Interviewer: A phenylalanine sits in a loop beside the leucine-bearing strands of this site. The target is a proteinase inhibitor I42 chagasin domain-containing protein from Nocardioides: MATSRSLPNVVTLADPRPGTVVGVAPGSRLRLRLRSGIGASRWHLADRPGNLLPLFSGDSELSFLVFDGAPATLRLERRNARSQAVREVRELRIEVCDADELAAAGRRSA

The starting nanobody, numbered sequentially rather than by an antibody scheme, is: QVQLVETGGGLVQPGGSLRLSCTASGFTFPISIMTWYRQAPGKQRELVAVINLETDETNYTDSVRGRFTISRDNTKNMVYLQMNSLKPEDTAVYYCNVNLTESWGQGTQVTVSS

Modelled complex:
Amino acid sequence: MATSRSLPNVVTLADPRPGTVVGVAPGSRLRLRLRSGIGASRWHLADRPGNLLPLFSGDSELSFLVFDGAPATLRLERRNARSQAVREVRELRIEVCDADELAAAGRRSA
Amino acid sequence: QVQLVETGGGLVQPGGSLRLSCTASGFTFPISIMTWYRQAPGKQRELVAVINLETDETNYTDSVRGRFTISRDNTKNMVYLQMNSLKPEDTAVYYCNVNLTESWGQGTQVTVSS
């Protein structure tokens, strides 16, 4: 697929550990698949960095379109499906950076 | 068949303004996300702006933040990009996209030249 006309890269994180630092390029789609754990619960976006635009929010999956910006914290809450009580808080650090040095050095070819 | 039509491009001097329009038709699915991308000669297509049509939330790449505004026509699947304070670096073919799909229109050329 030609990169000049391709879809955004998709970076998928399956059940990332609390405190995970994720490097993504601007224009990427960030996809989080989260386990609900024991009991009926859903993950909610509690706090969103300004450079991440939500694309999808389901029971166990959230996705975002990533824009350039300063590193930011994505705060998620796993809530009981019935009572909405917060059962778990998970924070991820999102760092937006160029895809790699070859792509940056290849500005001559882009 | 999904059709995307971009209009409103042209030649302007630095500091000028243009308003781009995107009309989307021929789709059988709800449109929830509309985006603008641009591609300068010899460069990769880059994300410029997005609007989430369900929430009206917008976002922009840093190089255009504060100068460009994405908006929509509430009665149609139609999206605009108001471009103010244009710079030579904004010279590119501008493309709109719906729902981040592989469907593209012909684009509209924006040229900012003194």

How do they meet?

Designer: The binder's framework Leu47 and CDR2 residues Val50 and Asn59 rest against that phenylalanine, target Phe67, while CDR1 and CDR3 reach target Leu55. Every structure and binding effect here comes from computation, not experiment.

Interviewer: Take I33V/E54D/L100F. Binder Ile33 touches target Leu55, Glu54 has no steady partner, and Leu100 lies against target Arg29, Leu55 and Leu65. Is the predicted effect enhancing, neutral or detrimental?

Designer: Enhancing, and this becomes the working design. Val33 keeps Leu55, Asp54 remains unengaged, and Phe100 adds target Pro8 to the old contacts. An aromatic ring may cover the leucines and the arginine's stem more fully, though the three mutations share the credit.

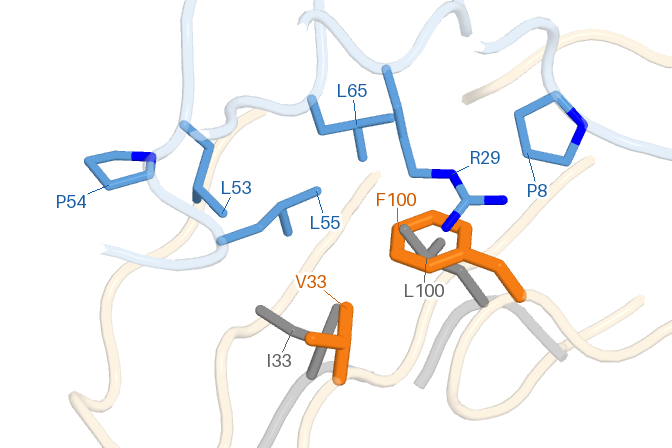
L100F and I33V near target Pro8, Arg29, Leu55 and Leu65, with old side chains gray, new ones orange and target residues blue. Each close-up shows one of several predicted models, with close polar atoms joined by dashes; a bond that most other predictions lack is treated as absent in the text.

Interviewer: In V33R/V50L/T101F, Val33 starts on target Leu55, Val50 on target Leu53, Leu65 and Phe67, and Thr101 grazes target Leu7. Will the modelled binder engage more strongly?

Designer: No, much less strongly. It has no reliable placement, so new contacts cannot be read. Arginine may put a charge against a greasy surface, and leucine may crowd the valine's space.

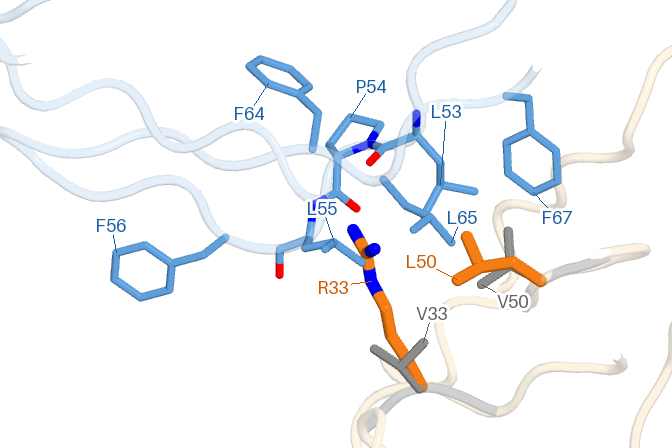
V50L and V33R, overlaid on the earlier pose, near target Leu53, Leu55, Leu65 and Phe67.

Interviewer: F100I/E102Y replaces the CDR3 ring over target Leu55 and Leu65, and the glutamate against target Leu7. How does predicted affinity change?

Designer: It falls sharply, leaving the binding mode uncertain. Isoleucine is hydrophobic too, but branches near the backbone and may not cover the same area. Tyrosine could also contribute.

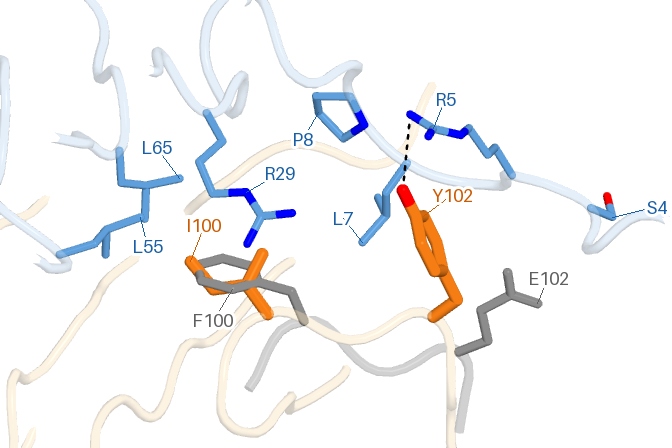
F100I and E102Y near target Leu7, Pro8, Arg29 and Leu55.

Interviewer: Should E57I/F100V go into affinity maturation? In CDR2, Glu57 forms a salt bridge with target Arg48 and touches target Pro54, while Phe100 covers the leucines.

Designer: No; it seems to undermine predicted binding badly, and no convincing complex emerges. Isoleucine cannot form the salt bridge and valine has little reach, but their effects are inseparable here.

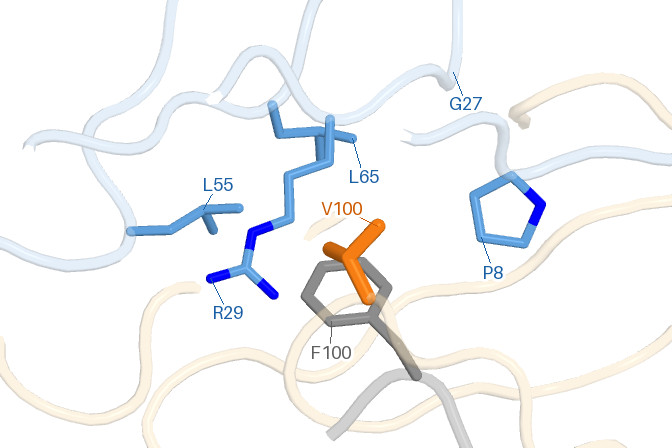
F100V near target Pro8, Arg29, Leu55 and Leu65.

Interviewer: E57F/T58A changes that same glutamate and Thr58, which brushes target Leu53. How would you classify the computed effect?

Designer: Strongly detrimental, with no trustworthy pose. The ring may fit poorly beside Pro54, or alanine may loosen the strand that presents the neighboring binder residues.

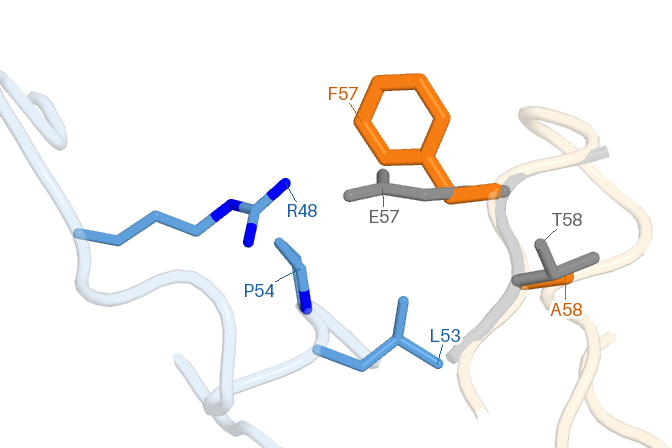
E57F and T58A near target Arg48, Leu53 and Pro54.

Interviewer: Consider N52D/D54E/F100L. Asn52 hydrogen-bonds to the backbone of target Pro54, Asp54 is free, and Phe100 covers the leucines. Is stronger engagement expected?

Designer: No, far weaker, and the docking is unresolved. Two mutations restore starting residues, which points toward N52D. Proline's backbone offers only a carbonyl acceptor, and aspartate lacks asparagine's ability to donate to it.

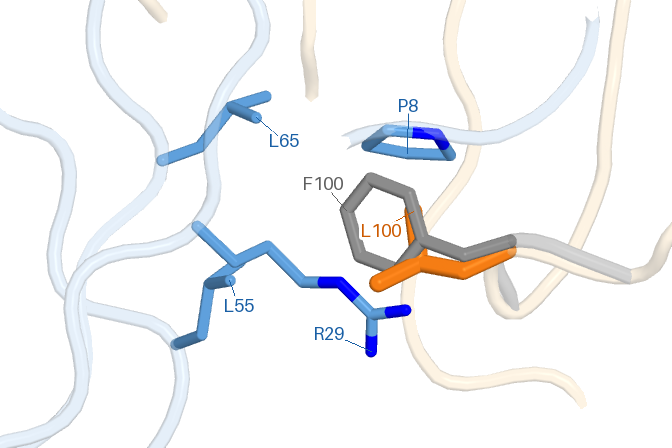
F100L, overlaid on the earlier pose, near target Arg29, Leu55 and Leu65.

Interviewer: What does V50Y/N59D/F100M do to predicted affinity? Val50 and Phe100 sit on the hydrophobic patch, and Asn59 bonds to the backbone of target Gly50 while touching target Leu53 and Phe67.

Designer: It drops steeply, and the model cannot settle the binder's position. Tyrosine may be too large, aspartate brings charge against nonpolar residues, and methionine gives up the flat ring.

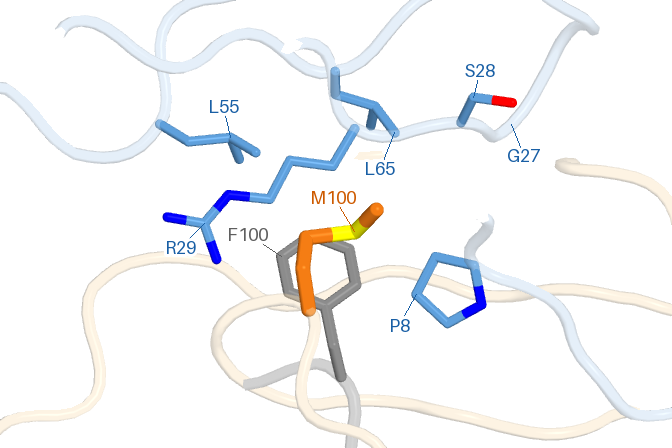
F100M near target Arg29, Leu55 and Leu65.

Interviewer: N52L/N59W/F100W replaces both backbone-binding asparagines and the ring beside target Arg29. Does it belong in a maturation round?

Designer: No; computed binding suffers greatly, with no dependable arrangement. Leucine cannot hydrogen-bond through its side chain, and two tryptophans may be too much bulk.

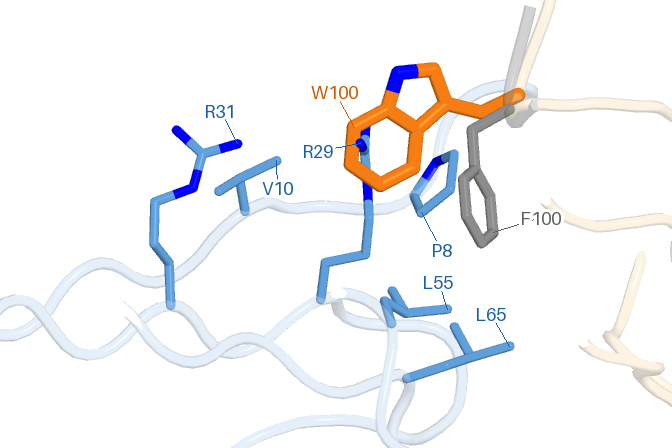
F100W, overlaid on the earlier pose, near target Arg29, Arg31, Leu55 and Leu65.

Interviewer: V33I/N52L/F100Y alters two residues on target Leu55 and the asparagine bonded to target Pro54. Enhancing, neutral or detrimental in the prediction?

Designer: Heavily detrimental, without a credible pose. Ile33 is accommodated in the starting design, so the missing hydrogen bond or tyrosine's added hydroxyl is the likelier cause.

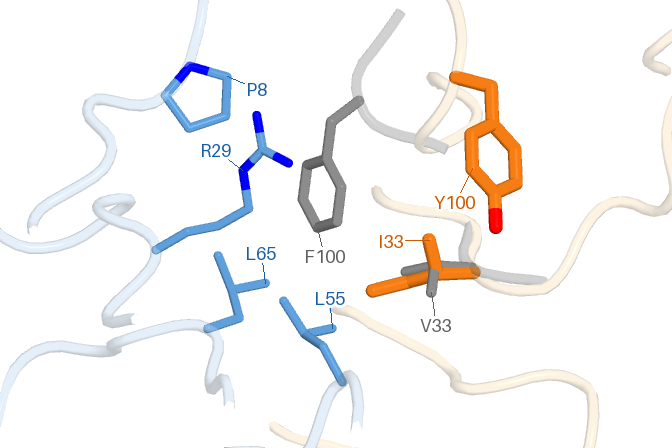
F100Y and V33I, overlaid on the earlier pose, near target Arg29, Leu55 and Leu65.

Interviewer: Will N52Q/E102L, at the contacts with target Pro54 and Leu7, give a stronger predicted grip?

Designer: No, a much weaker one, of unclear geometry. Glutamine keeps the amide, but its extra carbon may misplace it. Leu102 could be responsible instead.

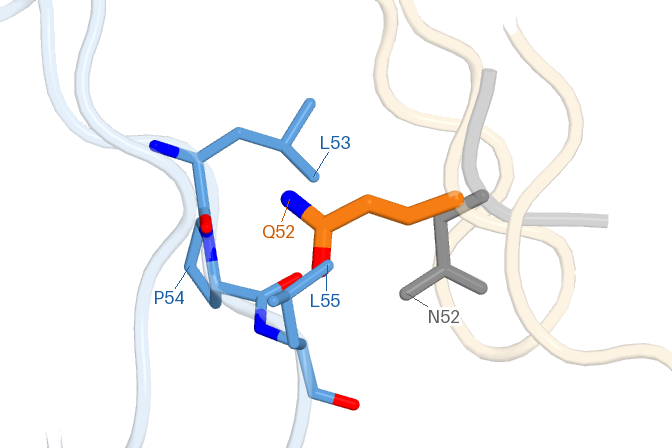
N52Q, overlaid on the earlier pose, near target Leu53, Pro54 and Leu55.

Interviewer: V50I/E102D changes the valine against target Leu53, Leu65 and Phe67, and the glutamate against target Leu7. Where does predicted affinity go?

Designer: Far down, and the binder finds no clear seat. Each side chain changes by only one carbon. Position 50 may be very snug, but the contacts don't explain so large a loss.

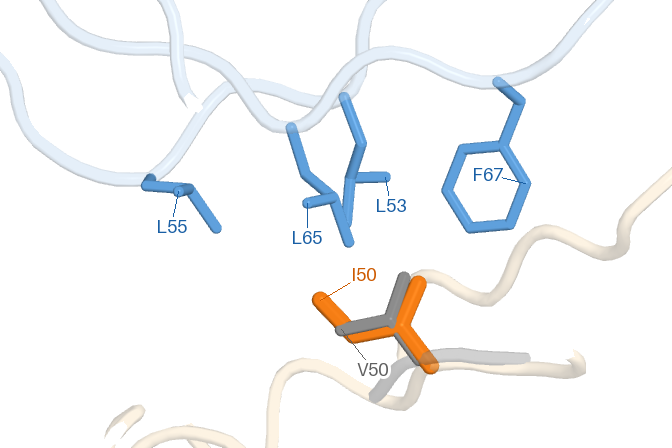
V50I near target Leu53, Leu55, Leu65 and Phe67.

Interviewer: Is E57Q/T58L/E102S worth including in maturation? The old residues meet target Arg48 and Pro54, Leu53 lightly, and Leu7, respectively.

Designer: It is optional; predicted binding seems unaffected, and the working design stays. Gln57 keeps Pro54 but loses the salt bridge, Leu58 still only skims Leu53, and Ser102 has no lasting contact. Neither glutamate appears essential, so losing the salt bridge probably doesn't explain the earlier losses alone.

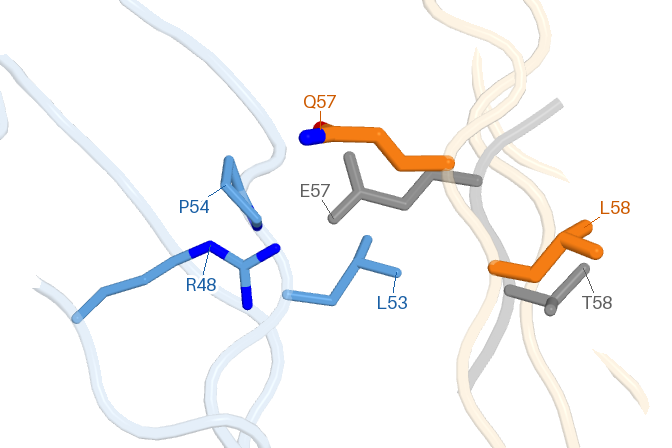
E57Q and T58L near target Arg48, Leu53 and Pro54.

Interviewer: Classify the modelled effect of T35A/V50F/N59L. Thr35 in CDR1 just reaches target Leu65, while Val50 and Asn59 share target Leu53 and Phe67.

Designer: Severely detrimental, with the pose in doubt. Phenylalanine may overfill the valine's space, and leucine forfeits the side-chain bond to target Gly50.

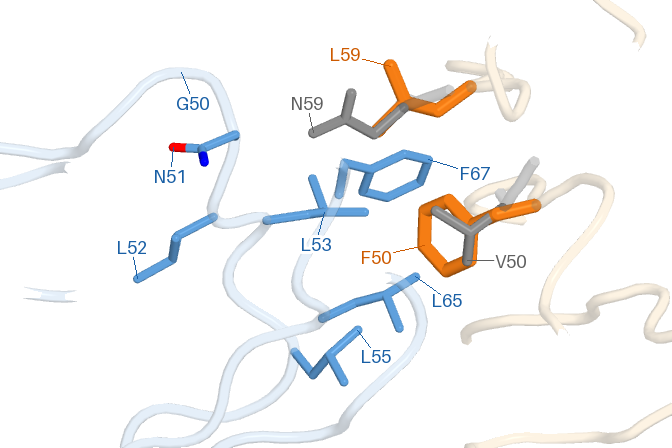
N59L and V50F near target Gly50, Leu53, Leu65 and Phe67.

Interviewer: V33F/T35V/E102H changes residues touching target Leu55, Leu65 faintly, and Leu7. Is tighter engagement predicted?

Designer: No, much looser, and no placement is convincing. A ring at 33 could compete with Phe100 for room over Leu55, though that is only a guess.

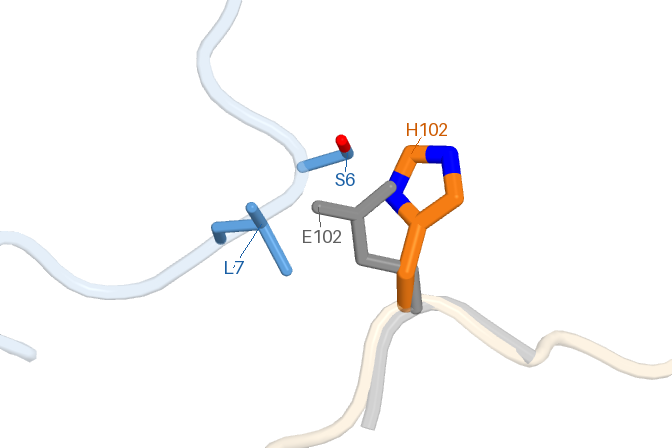
E102H, overlaid on the earlier pose, near target Ser6 and Leu7.

Interviewer: Describe the predicted affinity after N59D/E102K, which replaces the asparagine bonded to target Gly50 and the glutamate on target Leu7.

Designer: It falls a long way, leaving no readable interface. Aspartate cannot donate to a backbone carbonyl and may be costly to bury beside Phe67. The charge reversal at 102 is another candidate.

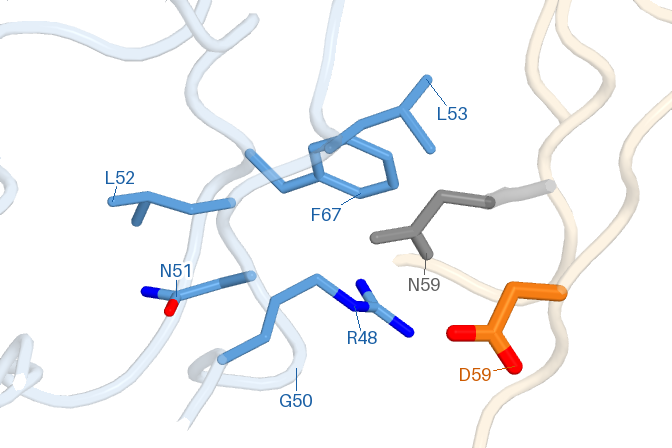
N59D near target Gly50, Leu53 and Phe67.

Interviewer: Should E57L/E102K advance to maturation? Glu57 meets target Arg48 and Pro54, and Glu102 meets target Leu7.

Designer: Yes; it seems to boost predicted binding and becomes the working design. Leu57 rests on Pro54 without the salt bridge, and Lys102 has no steady partner. Leucine may suit the proline ring in a way isoleucine and phenylalanine do not, although none appears alone. Lysine being tolerated here also makes N59D the likelier problem in the previous variant.

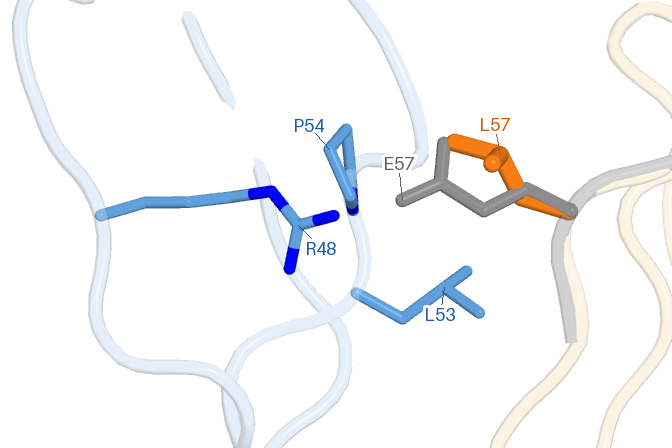
E57L near target Arg48, Leu53 and Pro54.

Interviewer: In T58F/N59V, Thr58 grazes target Leu53, and Asn59 has its contacts with target Gly50, Leu53 and Phe67. Which class does the prediction give?

Designer: Detrimental by a wide margin, with no secure pose. Position 58 accepts leucine in another variant, so suspicion leans toward the lost amide at 59, though the ring might also intrude.

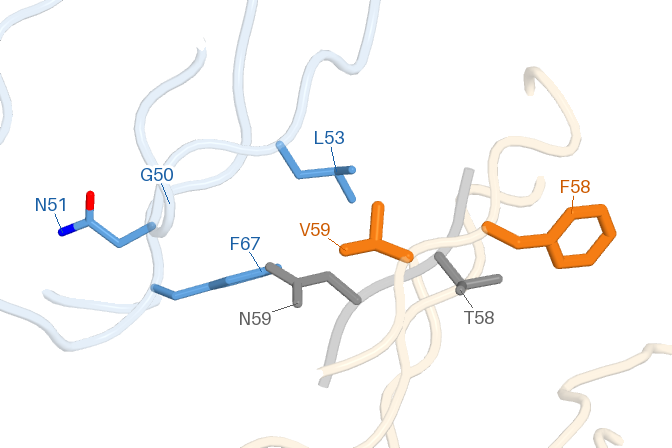
N59V and T58F near target Gly50, Leu53 and Phe67.

Interviewer: Which design comes out best overall?

Designer: The one carrying I33V/E54D/E57L/L100F/E102K: QVQLVETGGGLVQPGGSLRLSCTASGFTFPISVMTWYRQAPGKQRELVAVINLDTDLTNYTDSVRGRFTISRDNTKNMVYLQMNSLKPEDTAVYYCNVNFTKSWGQGTQVTVSS

It is predicted to bind far better than the start, with moderate confidence in the interface. Phe100 retains target Arg29, Leu55 and Leu65, though not Pro8. The framework also meets the target's N-terminus, with Gln39 hydrogen-bonding to Thr3, Arg45 on Leu7 and Trp104 on Ala2.

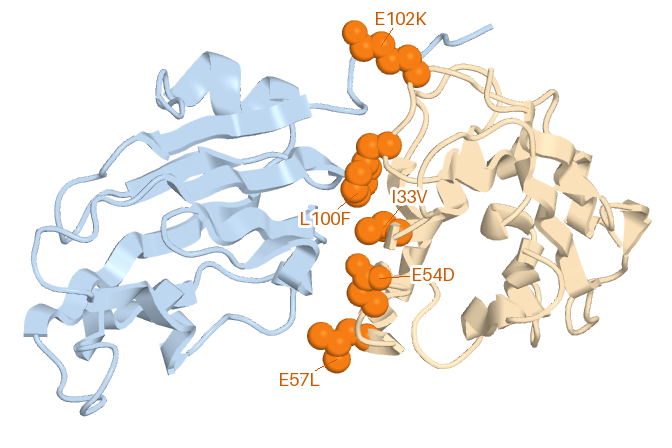
The final complex, target pale blue and binder pale orange, with side chains that differ from the start as orange spheres.

Interviewer: What does this target want from a binder?

Designer: The predictions favor closely fitted hydrophobic cover for target Leu53, Leu55, Leu65 and Phe67: compact valines at binder positions 33 and 50, Leu47 alongside, and phenylalanine at 100. They favor asparagines at 52 and 59 to bond with the target backbone, and leucine at 57 against target Pro54. Binder Thr61 bonds to target Asp68, while the like charge of nearby binder Asp62 remains untested.

The Arg48 salt bridge looks dispensable, and position 102 needs no steady contact. The predictions argue against enlarging Val50, putting bulk or charge at 33, or replacing Phe100 or either asparagine. Because every variant combines mutations, these preferences remain inferences.